# Fitting a nanobody to a charged helical surface

The chemical problem at this site was how to bind a surface where charge and grease lay side by side. Arginines and acidic residues were interspersed with small nonpolar patches, and burying a charged group is costly unless a partner replaces the water it loses. The surface belonged to an HTH AraC/XylS-type domain-containing protein from Streptomyces, and the binder was a nanobody. All the structures and binding effects here were computed, and none is an experimental finding.

The target sequence: MSSSARHSIEDYVDTTIAERPRVSDLARVAGLSPDYFTRVFRRTFGMPPREWIVRRRIQRAALLLDQADRSVAQVAAALGYTDSFLFSRQFKAVMGVAPQNYRSR

The starting nanobody: QVQLQESGGGLVQAGGSLRLSCAASGGTRLLELMGWFRQAPGKEREFVAASGLYKPTTYYADSVRGRFTISRDNAKNTVYLEMNSLKPEDTAVYYCAADLTDEIDEYLEEDDFFWGQGTQVTVSS

Structure prediction before any mutation:
């Protein structure tokens, strides 16, 4: 995947991180068919697009938790989570610790 | 990476029953939903059934409601599809699918799912 296409994908996901960016939307941004996009994405990023989006969302949550101006619940809501248990499970799976423990570190 | 392995397909007479299994491995801590789609020859892949892995929520296509039952064994990262009262029109390749959210809505596209390789179900009259 070209360096330009990678930056476009990263920028798109980052601006839509609290929404539901779809794999087909990422493929469109890259100018690729969905089937071809998924193969190229895995080679470029080392994981499927769906998983990469979740990880990027959680990494953004970790940055927001470091800022100490929002509760864990407010950070989850800001990233489009309506289910606090889903947020906590995904955060722990990606970061290795629960969001409450991450903040108190 | 998430990997899905189906089993339990085969040939069965109309009115019979089959049980499909799908085991997930690799990176399964992010999975929130598992389920089944099917594709008959010359037709588009269609939704069959899905189960939330943490919520007691199940979804069924109208064509299978009352005949098929989805269940889960979270200890094994496995979902099952019990198919009863099988009809020749149930003949298809059945694909296991998984997602990182526990919602099925009309805006989800096939490319948003993780997919298994499929298992053939053939219902003879």
């Amino acid at each position: 995947m070209s360096s330009s296409a990678r930056h476009s994908i990263e920028d798109y996901v980052d601006t839509t991180i609290a929404e539901r960016p779809r794999v087909s939307d990422l493929a469109r941004v890259a100018g690729l068919s969905p089937d071809y996009f998924t193969r190229v994405f895995r080679r470029t990023f080392g994981m499927p697009p769906r998983e990469w989006i979740v990880r990027r969302r959680i990494q953004r949550a970790a940055l927001l938790l470091d800022q100490a101006d929002r509760s864990v619940a407010q950070v989850a809501a800001a990233l489009g989570y309506t289910d606090s248990f889903l947020f906590s499970r995904q955060f722990k799976a990606v970061m290795g610790v629960a969001p409450q423990n991450y903040r108190s570190r | 990476q998430v990997q899905l392995q189906e089993s339990g397909g085969g040939l069965v007479q109309a009115g019979g029953s089959l049980r499909l299994s799908c085991a997930a491995s690799g990176g399964t801590r992010l999975l929130e939903l598992m389920g089944w789609f099917r594709q008959a020859p010359g037709k588009e892949r269609e939704f069959v059934a899905a189960s939330g892995l943490y919520k007691p929520t199940t979804y069924y296509a109208d064509s299978v409601r009352g005949r098929f039952t989805i269940s889960r064994d979270n200890a094994k990262n496995t979902v099952y599809l019990e198919m009863n009262s099988l009809k020749p029109e149930d003949t298809a390749v059945y694909y296991c699918a998984a997602d990182l959210t526990d919602e099925i809505d009309e805006y989800l596209e096939e490319d948003d799912f993780f997919w298994g390789q499929g298992t053939q179900v053939t219902v003879s009259s």

Residues are numbered sequentially along each chain, with no antibody numbering scheme.

In the starting model, the nanobody's CDR1 lay against the target's helices, and CDR2 reached the target's D83 and R89. The long, acidic CDR3 ran past the target's R20, R22, P48 and R50.

## F113→D

The F113→D change seemed to hurt predicted binding badly. The binder's F113, in CDR3, had made no steady contact with the target, yet with aspartate there the complex had no reliable pose. The contacts did not explain this, and the starting design was kept.

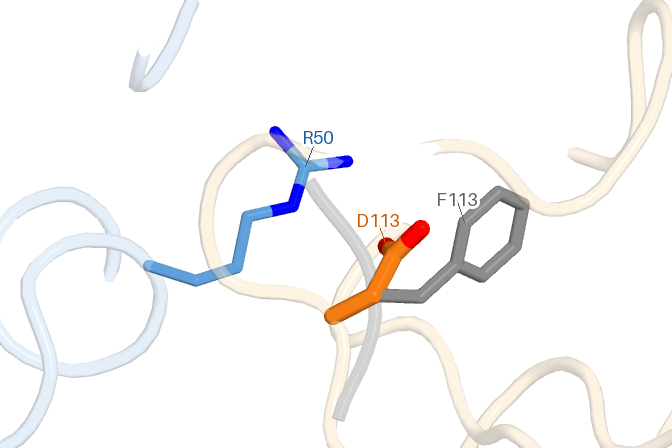
F113→D is laid onto the earlier pose near the target's R50, with the old side chain gray, the new one orange and target residues blue. These views use one predicted model apiece and draw its polar contacts as dashes; the discussion ignores those that don't recur across predictions.

## D111→S and F114→L

With D111→S and F114→L, predicted affinity was far lower than for the starting design. In CDR3, D111 had rested on the target's V23, close to the like charge of D35, while F114 lay against the target's P48. Removing that acid might have eased repulsion, but the variant found no dependable pose, and neither change could be blamed alone.

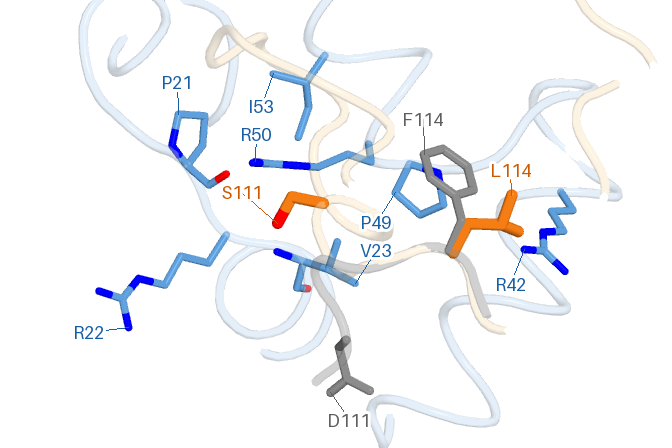
D111→S and F114→L are laid onto the earlier pose, with target residues including V23, R42 and R50.

## Y54→F and D112→N

The variant with Y54→F and D112→N was predicted to be a much stronger binder than the starting design. In CDR2, F54 leaned on the target's R89 just as tyrosine had, so the hydroxyl appeared dispensable. In CDR3, D112 had hydrogen-bonded to the backbone of the target's V23 and, through its own backbone, to R50. The neutral N112 instead packed against both and bonded to the backbone of R50.

The binder's D99 and T101 also settled against R50, and its D102 gained a salt bridge to the target's R20, although some contacts elsewhere were lost. Shedding a charge may have helped this acidic loop reseat, but the credit belonged to the pair. Both changes were carried forward.

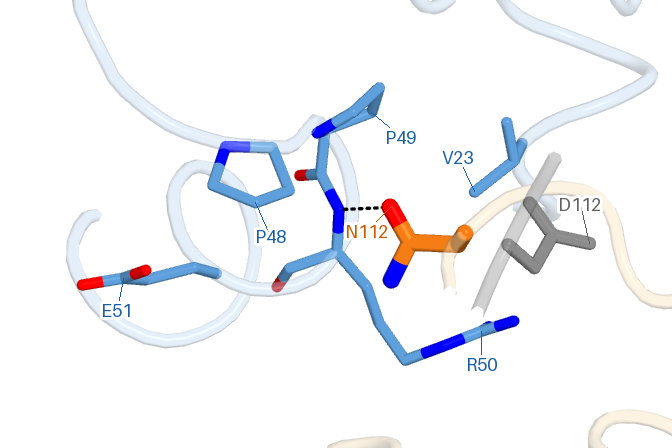
D112→N is shown with the old binder laid onto the new pose, near the target's V23, P48 and R50.

## F113→D on the new background

When it came to F113→D in this new setting, predicted binding got better. F113 had only grazed the target's R42. D113 hydrogen-bonded to R42 through its backbone, packed against P48 and R50, and bonded to the backbone of R50 and E51.

Those two target residues lay near the start of a helix, where exposed backbone NH groups typically welcome a carboxylate. The same change had hurt the starting design, so its value apparently depended on the preceding pair, perhaps through the loop's placement. This variant became the best design so far.

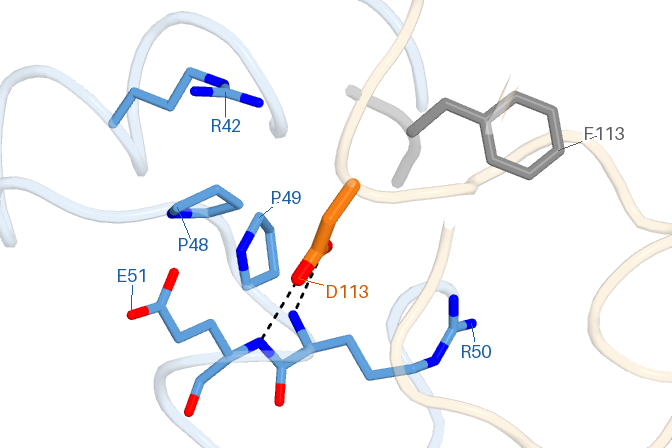
F113→D is shown among the target's R42, P48, P49, R50 and E51.

## R29→Y and E32→W

The R29→Y and E32→W changes together seemed to do great harm to predicted binding. In CDR1, R29 had rested on the target's A93, while E32 touched L86 and formed a salt bridge with R89. With two aromatic rings in their place, no convincing pose emerged. Added bulk and the loss of the acid were both plausible causes.

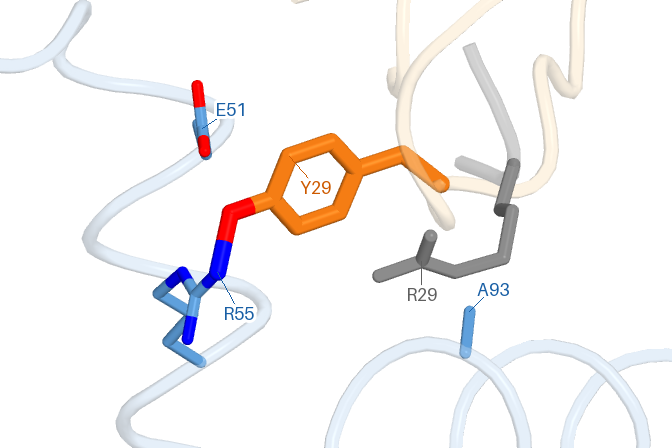
R29→Y is shown near the target's E51, R55 and A93.

## R29→L

For R29→L alone, predicted affinity was far below that of the best design so far. Leucine might have been expected to suit the target's nonpolar A93, which the arginine had touched, but the complex no longer settled into a clear pose. That contact offered little explanation.

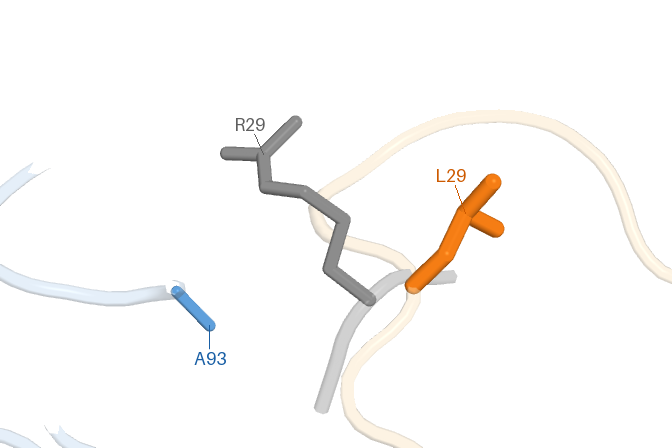
R29→L is laid onto the earlier pose beside the target's A93.

## R29→V and E109→D

The variant with R29→V and E109→D was predicted to bind about as well as the best design so far. V29 touched the target's E51 in place of A93, and in CDR3, D109 kept the salt bridge that E109 had made with the target's R22. A positive charge at position 29 was therefore not essential in this pairing, though why valine was tolerated and leucine was not remained unclear. Neither change was kept.

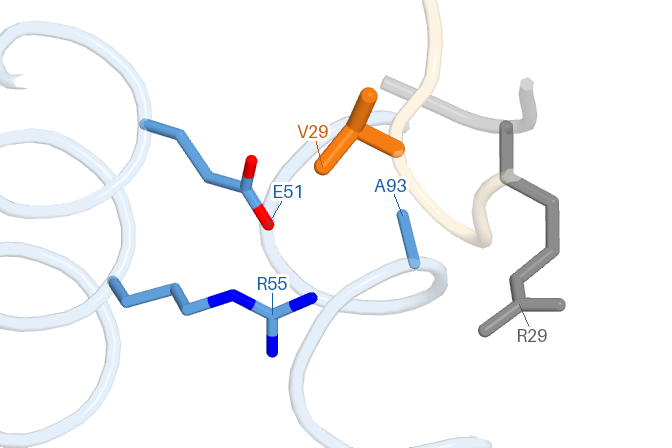
R29→V is shown with the target's E51, R55 and A93.

## E32→D

With E32→D, predicted binding got much worse. The shorter acid still formed a salt bridge with the target's R89, but it no longer touched L86. Glutamate's extra methylene probably let it lie against the leucine while its charge met the arginine. The right charge was apparently not enough.

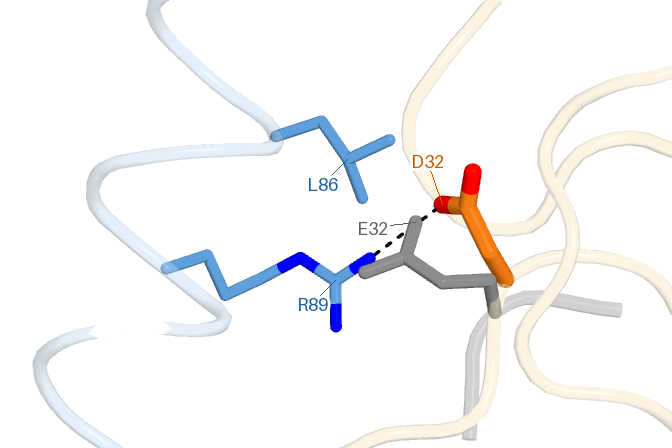
E32→D is shown beside the target's L86 and R89.

## K55→L

The K55→L change seemed to damage predicted binding severely. In CDR2, K55 had formed a salt bridge with D83, in a loop of the target. Leucine could offer that acid neither a charge nor a hydrogen bond, which may be why no reliable pose was found.

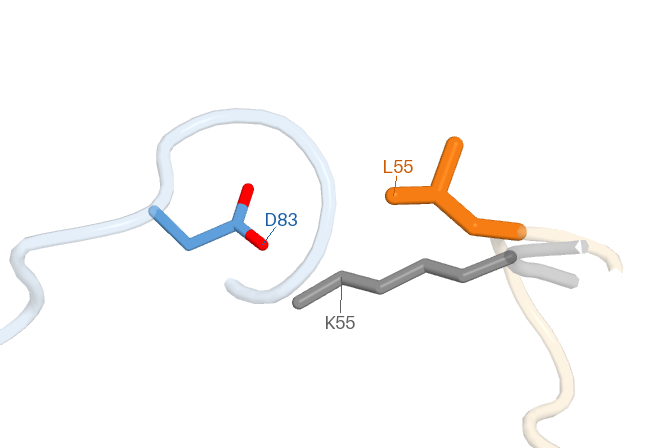
K55→L is laid onto the earlier pose next to the target's D83.

## L30→Y

For L30→Y, predicted affinity fell far below that of the best design so far. The binder's L30, in CDR1, had nestled against the target's Q90 and A93, and with tyrosine the pose became uncertain. A long, rigid ring with a polar tip probably fitted this helical surface less well than a compact aliphatic group.

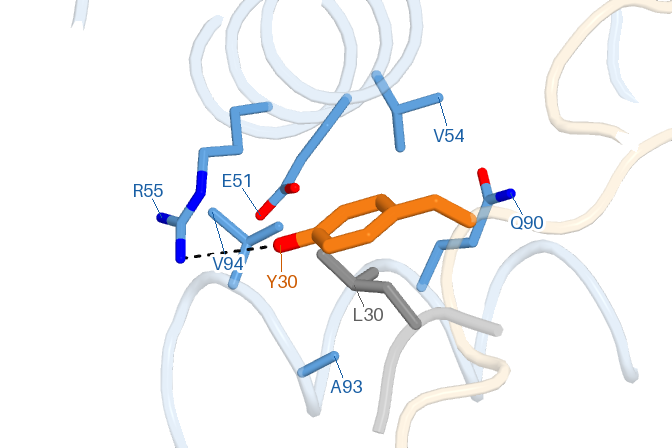
L30→Y is shown among the target's E51, V54, R55, Q90, A93 and V94.

## K55→N and F114→M

The variant with K55→N and F114→M was predicted to be a much weaker binder than the best design so far, and it had no dependable pose. Asparagine could not reproduce the salt bridge to the target's D83, and methionine removed the flat ring that had lain on P48. Either could have mattered, although both replacements for K55 had now accompanied large losses.

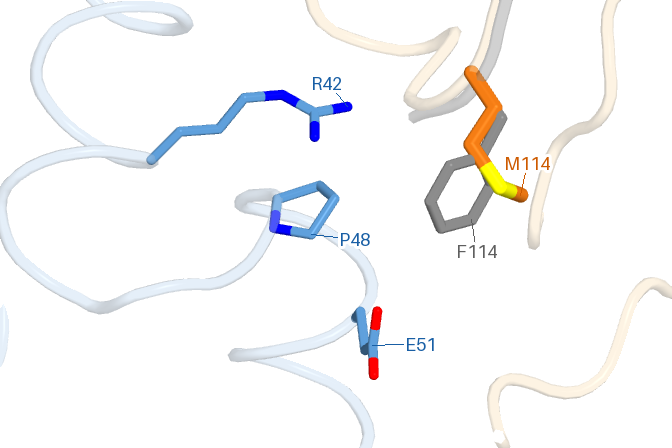
F114→M is laid onto the earlier pose near the target's R42, P48 and E51.

## E103→R and D113→I

When it came to E103→R and D113→I, predicted binding got far worse, and no clear pose remained. The first change put a positive charge where CDR3 had formed a salt bridge with the target's R20. The second removed the carboxylate that bonded to the backbone of R50 and E51. Both looked chemically unfavorable, and their effects could not be separated.

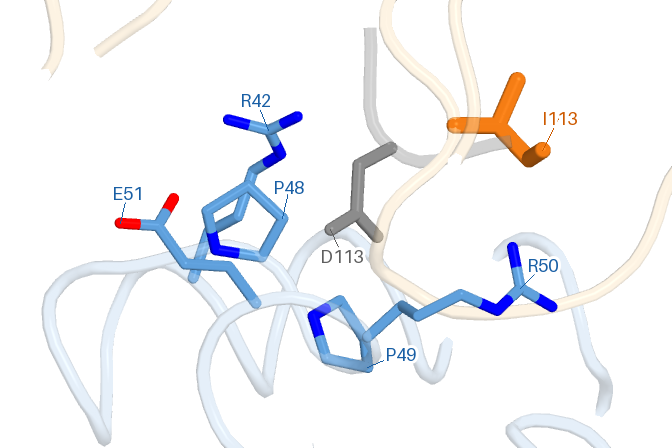
D113→I is laid onto the earlier pose among the target's R42, P48, R50 and E51.

## L100→V and E109→G

The L100→V and E109→G changes seemed to help predicted binding. In CDR3, V100 still packed against the target's R50 and E51 but gave up leucine's contact with V54. G109 lost the salt bridge to R22, and the binder's D111 left V23.

Meanwhile, the binder's L30 gained contacts with the target's V54, R55 and V94. The smaller valine may have made room for it, or glycine may have relaxed the loop, since neither change was tested alone. Both were carried forward into the best design so far.

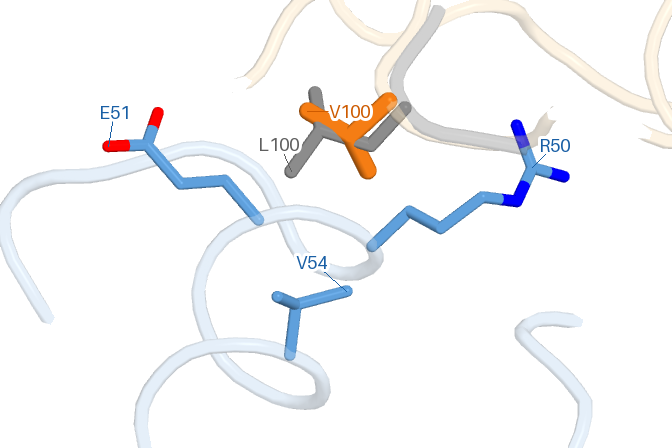
L100→V is shown against the target's R50, E51 and V54.

## F114→N

For F114→N, predicted affinity was far lower than for the best design so far, and the model could not place the binder with confidence. Aromatic rings often stack well on proline, as F114 may have done on the target's P48, and a small polar amide was a poor substitute. This variant isolated position 114 and showed that it mattered in the model.

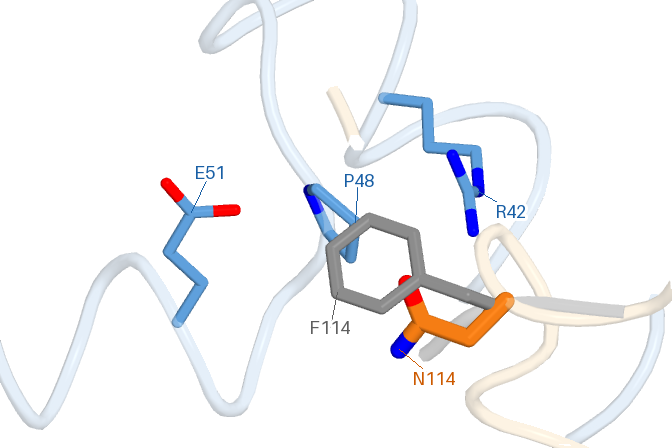
F114→N is laid onto the earlier pose near the target's R42, P48 and E51.

## D99→A and F114→L

The variant with D99→A and F114→L was predicted to bind much more weakly than the best design so far. In CDR3, D99 had packed against the target's R50 and formed a salt bridge with it, whereas alanine hardly reached it. L114 made no steady contact, suggesting that a nonpolar side chain alone could not replace the ring on P48. Either loss could have driven the result.

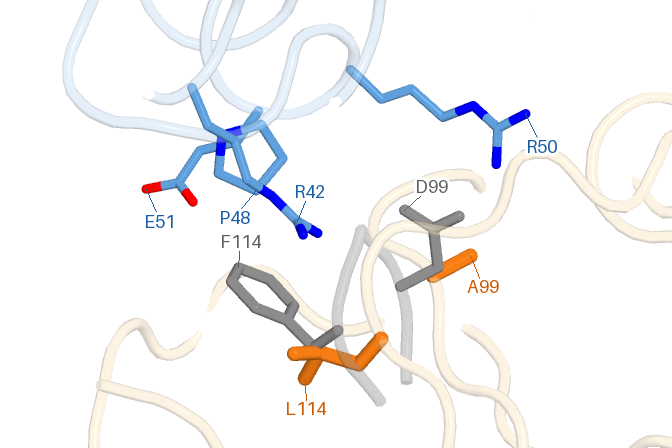
D99→A and F114→L are shown with the target's R42, P48, R50 and E51.

## E32→Q and D113→A

With E32→Q and D113→A, predicted binding got much worse. Q32 kept the contact with the target's L86 but lost the salt bridge to R89, the reverse of what aspartate had done there. A113 kept the backbone hydrogen bond to the target's R42, but lost the packing on P48 and R50 and the bonds to the helix backbone. Both carboxylates had plausible roles, though their shares of the loss were unknown.

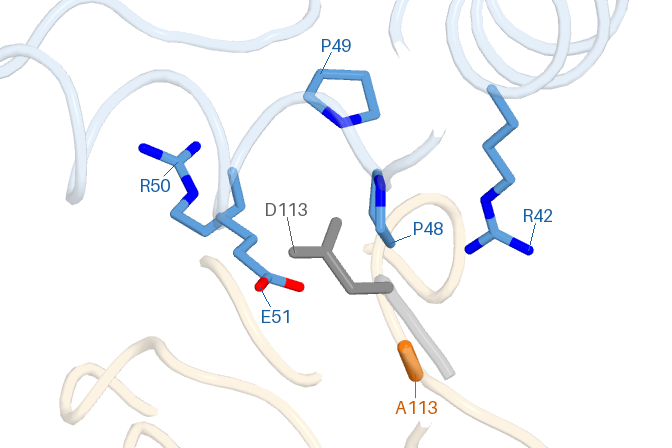
D113→A is shown among the target's R42, P48, P49, R50 and E51.

## D113→E and F114→I

The D113→E and F114→I changes seemed to hurt predicted binding greatly. Neither new residue held a steady contact, so the hold on the target's R42, P48, R50 and E51 from these positions was gone. The binder's L30 also lost V54. Glutamate may have been too long for the start of the helix, but losing the neighboring ring could also have dislodged it.

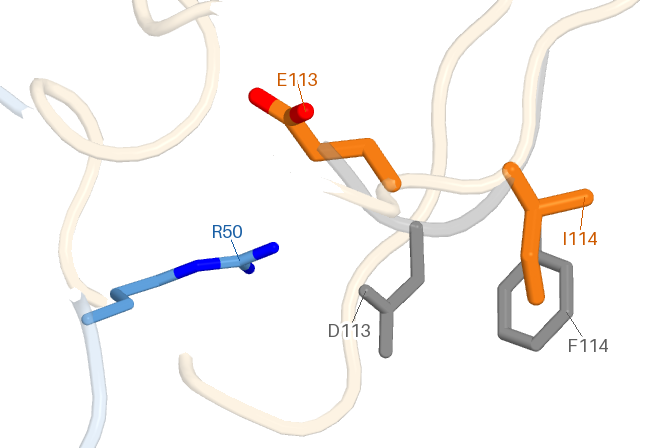
D113→E and F114→I are shown near the target's R50, with the old binder laid onto the new pose.

## What this target wanted from a binder

The best design overall carried Y54→F, L100→V, E109→G, D112→N and F113→D. It was predicted to bind far better than the start, with a confidently modelled interface.

Its sequence: QVQLQESGGGLVQAGGSLRLSCAASGGTRLLELMGWFRQAPGKEREFVAASGLFKPTTYYADSVRGRFTISRDNAKNTVYLEMNSLKPEDTAVYYCAADVTDEIDEYLGEDNDFWGQGTQVTVSS

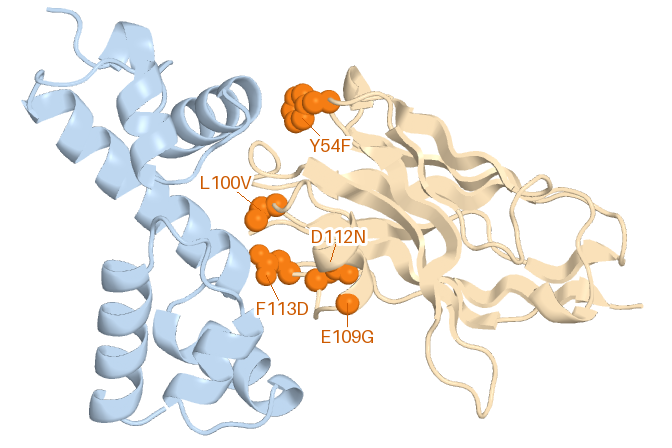
The whole final complex is shown with the target pale blue, the binder pale orange and the side chains that differ from the start as orange spheres.

The predictions favored acids around the target's R50. The binder's D99 and E110 formed salt bridges with it, while the short D113 bonded to the backbone of R50 and E51, a benefit seen only once F54 and N112 were in place. Next door, they favored an aromatic F114 on the target's P48.

Elsewhere, they favored an aliphatic L30 on the patch around the target's V54, A93 and V94, with a small V100 nearby. They also favored a glutamate at binder position 32, able to reach both L86 and R89, a ring at 54 against R89, and a lysine at 55 facing D83. The salt bridge from position 109 proved dispensable in the variant that removed it.

The predictions argued against aromatic bulk in CDR1, leucine at 29, a shortened acid at 32, neutralizing K55, and replacing D113 or F114, although some of that evidence came from paired changes. Overall, they favored charges placed at the right reach beside closely fitted nonpolar groups.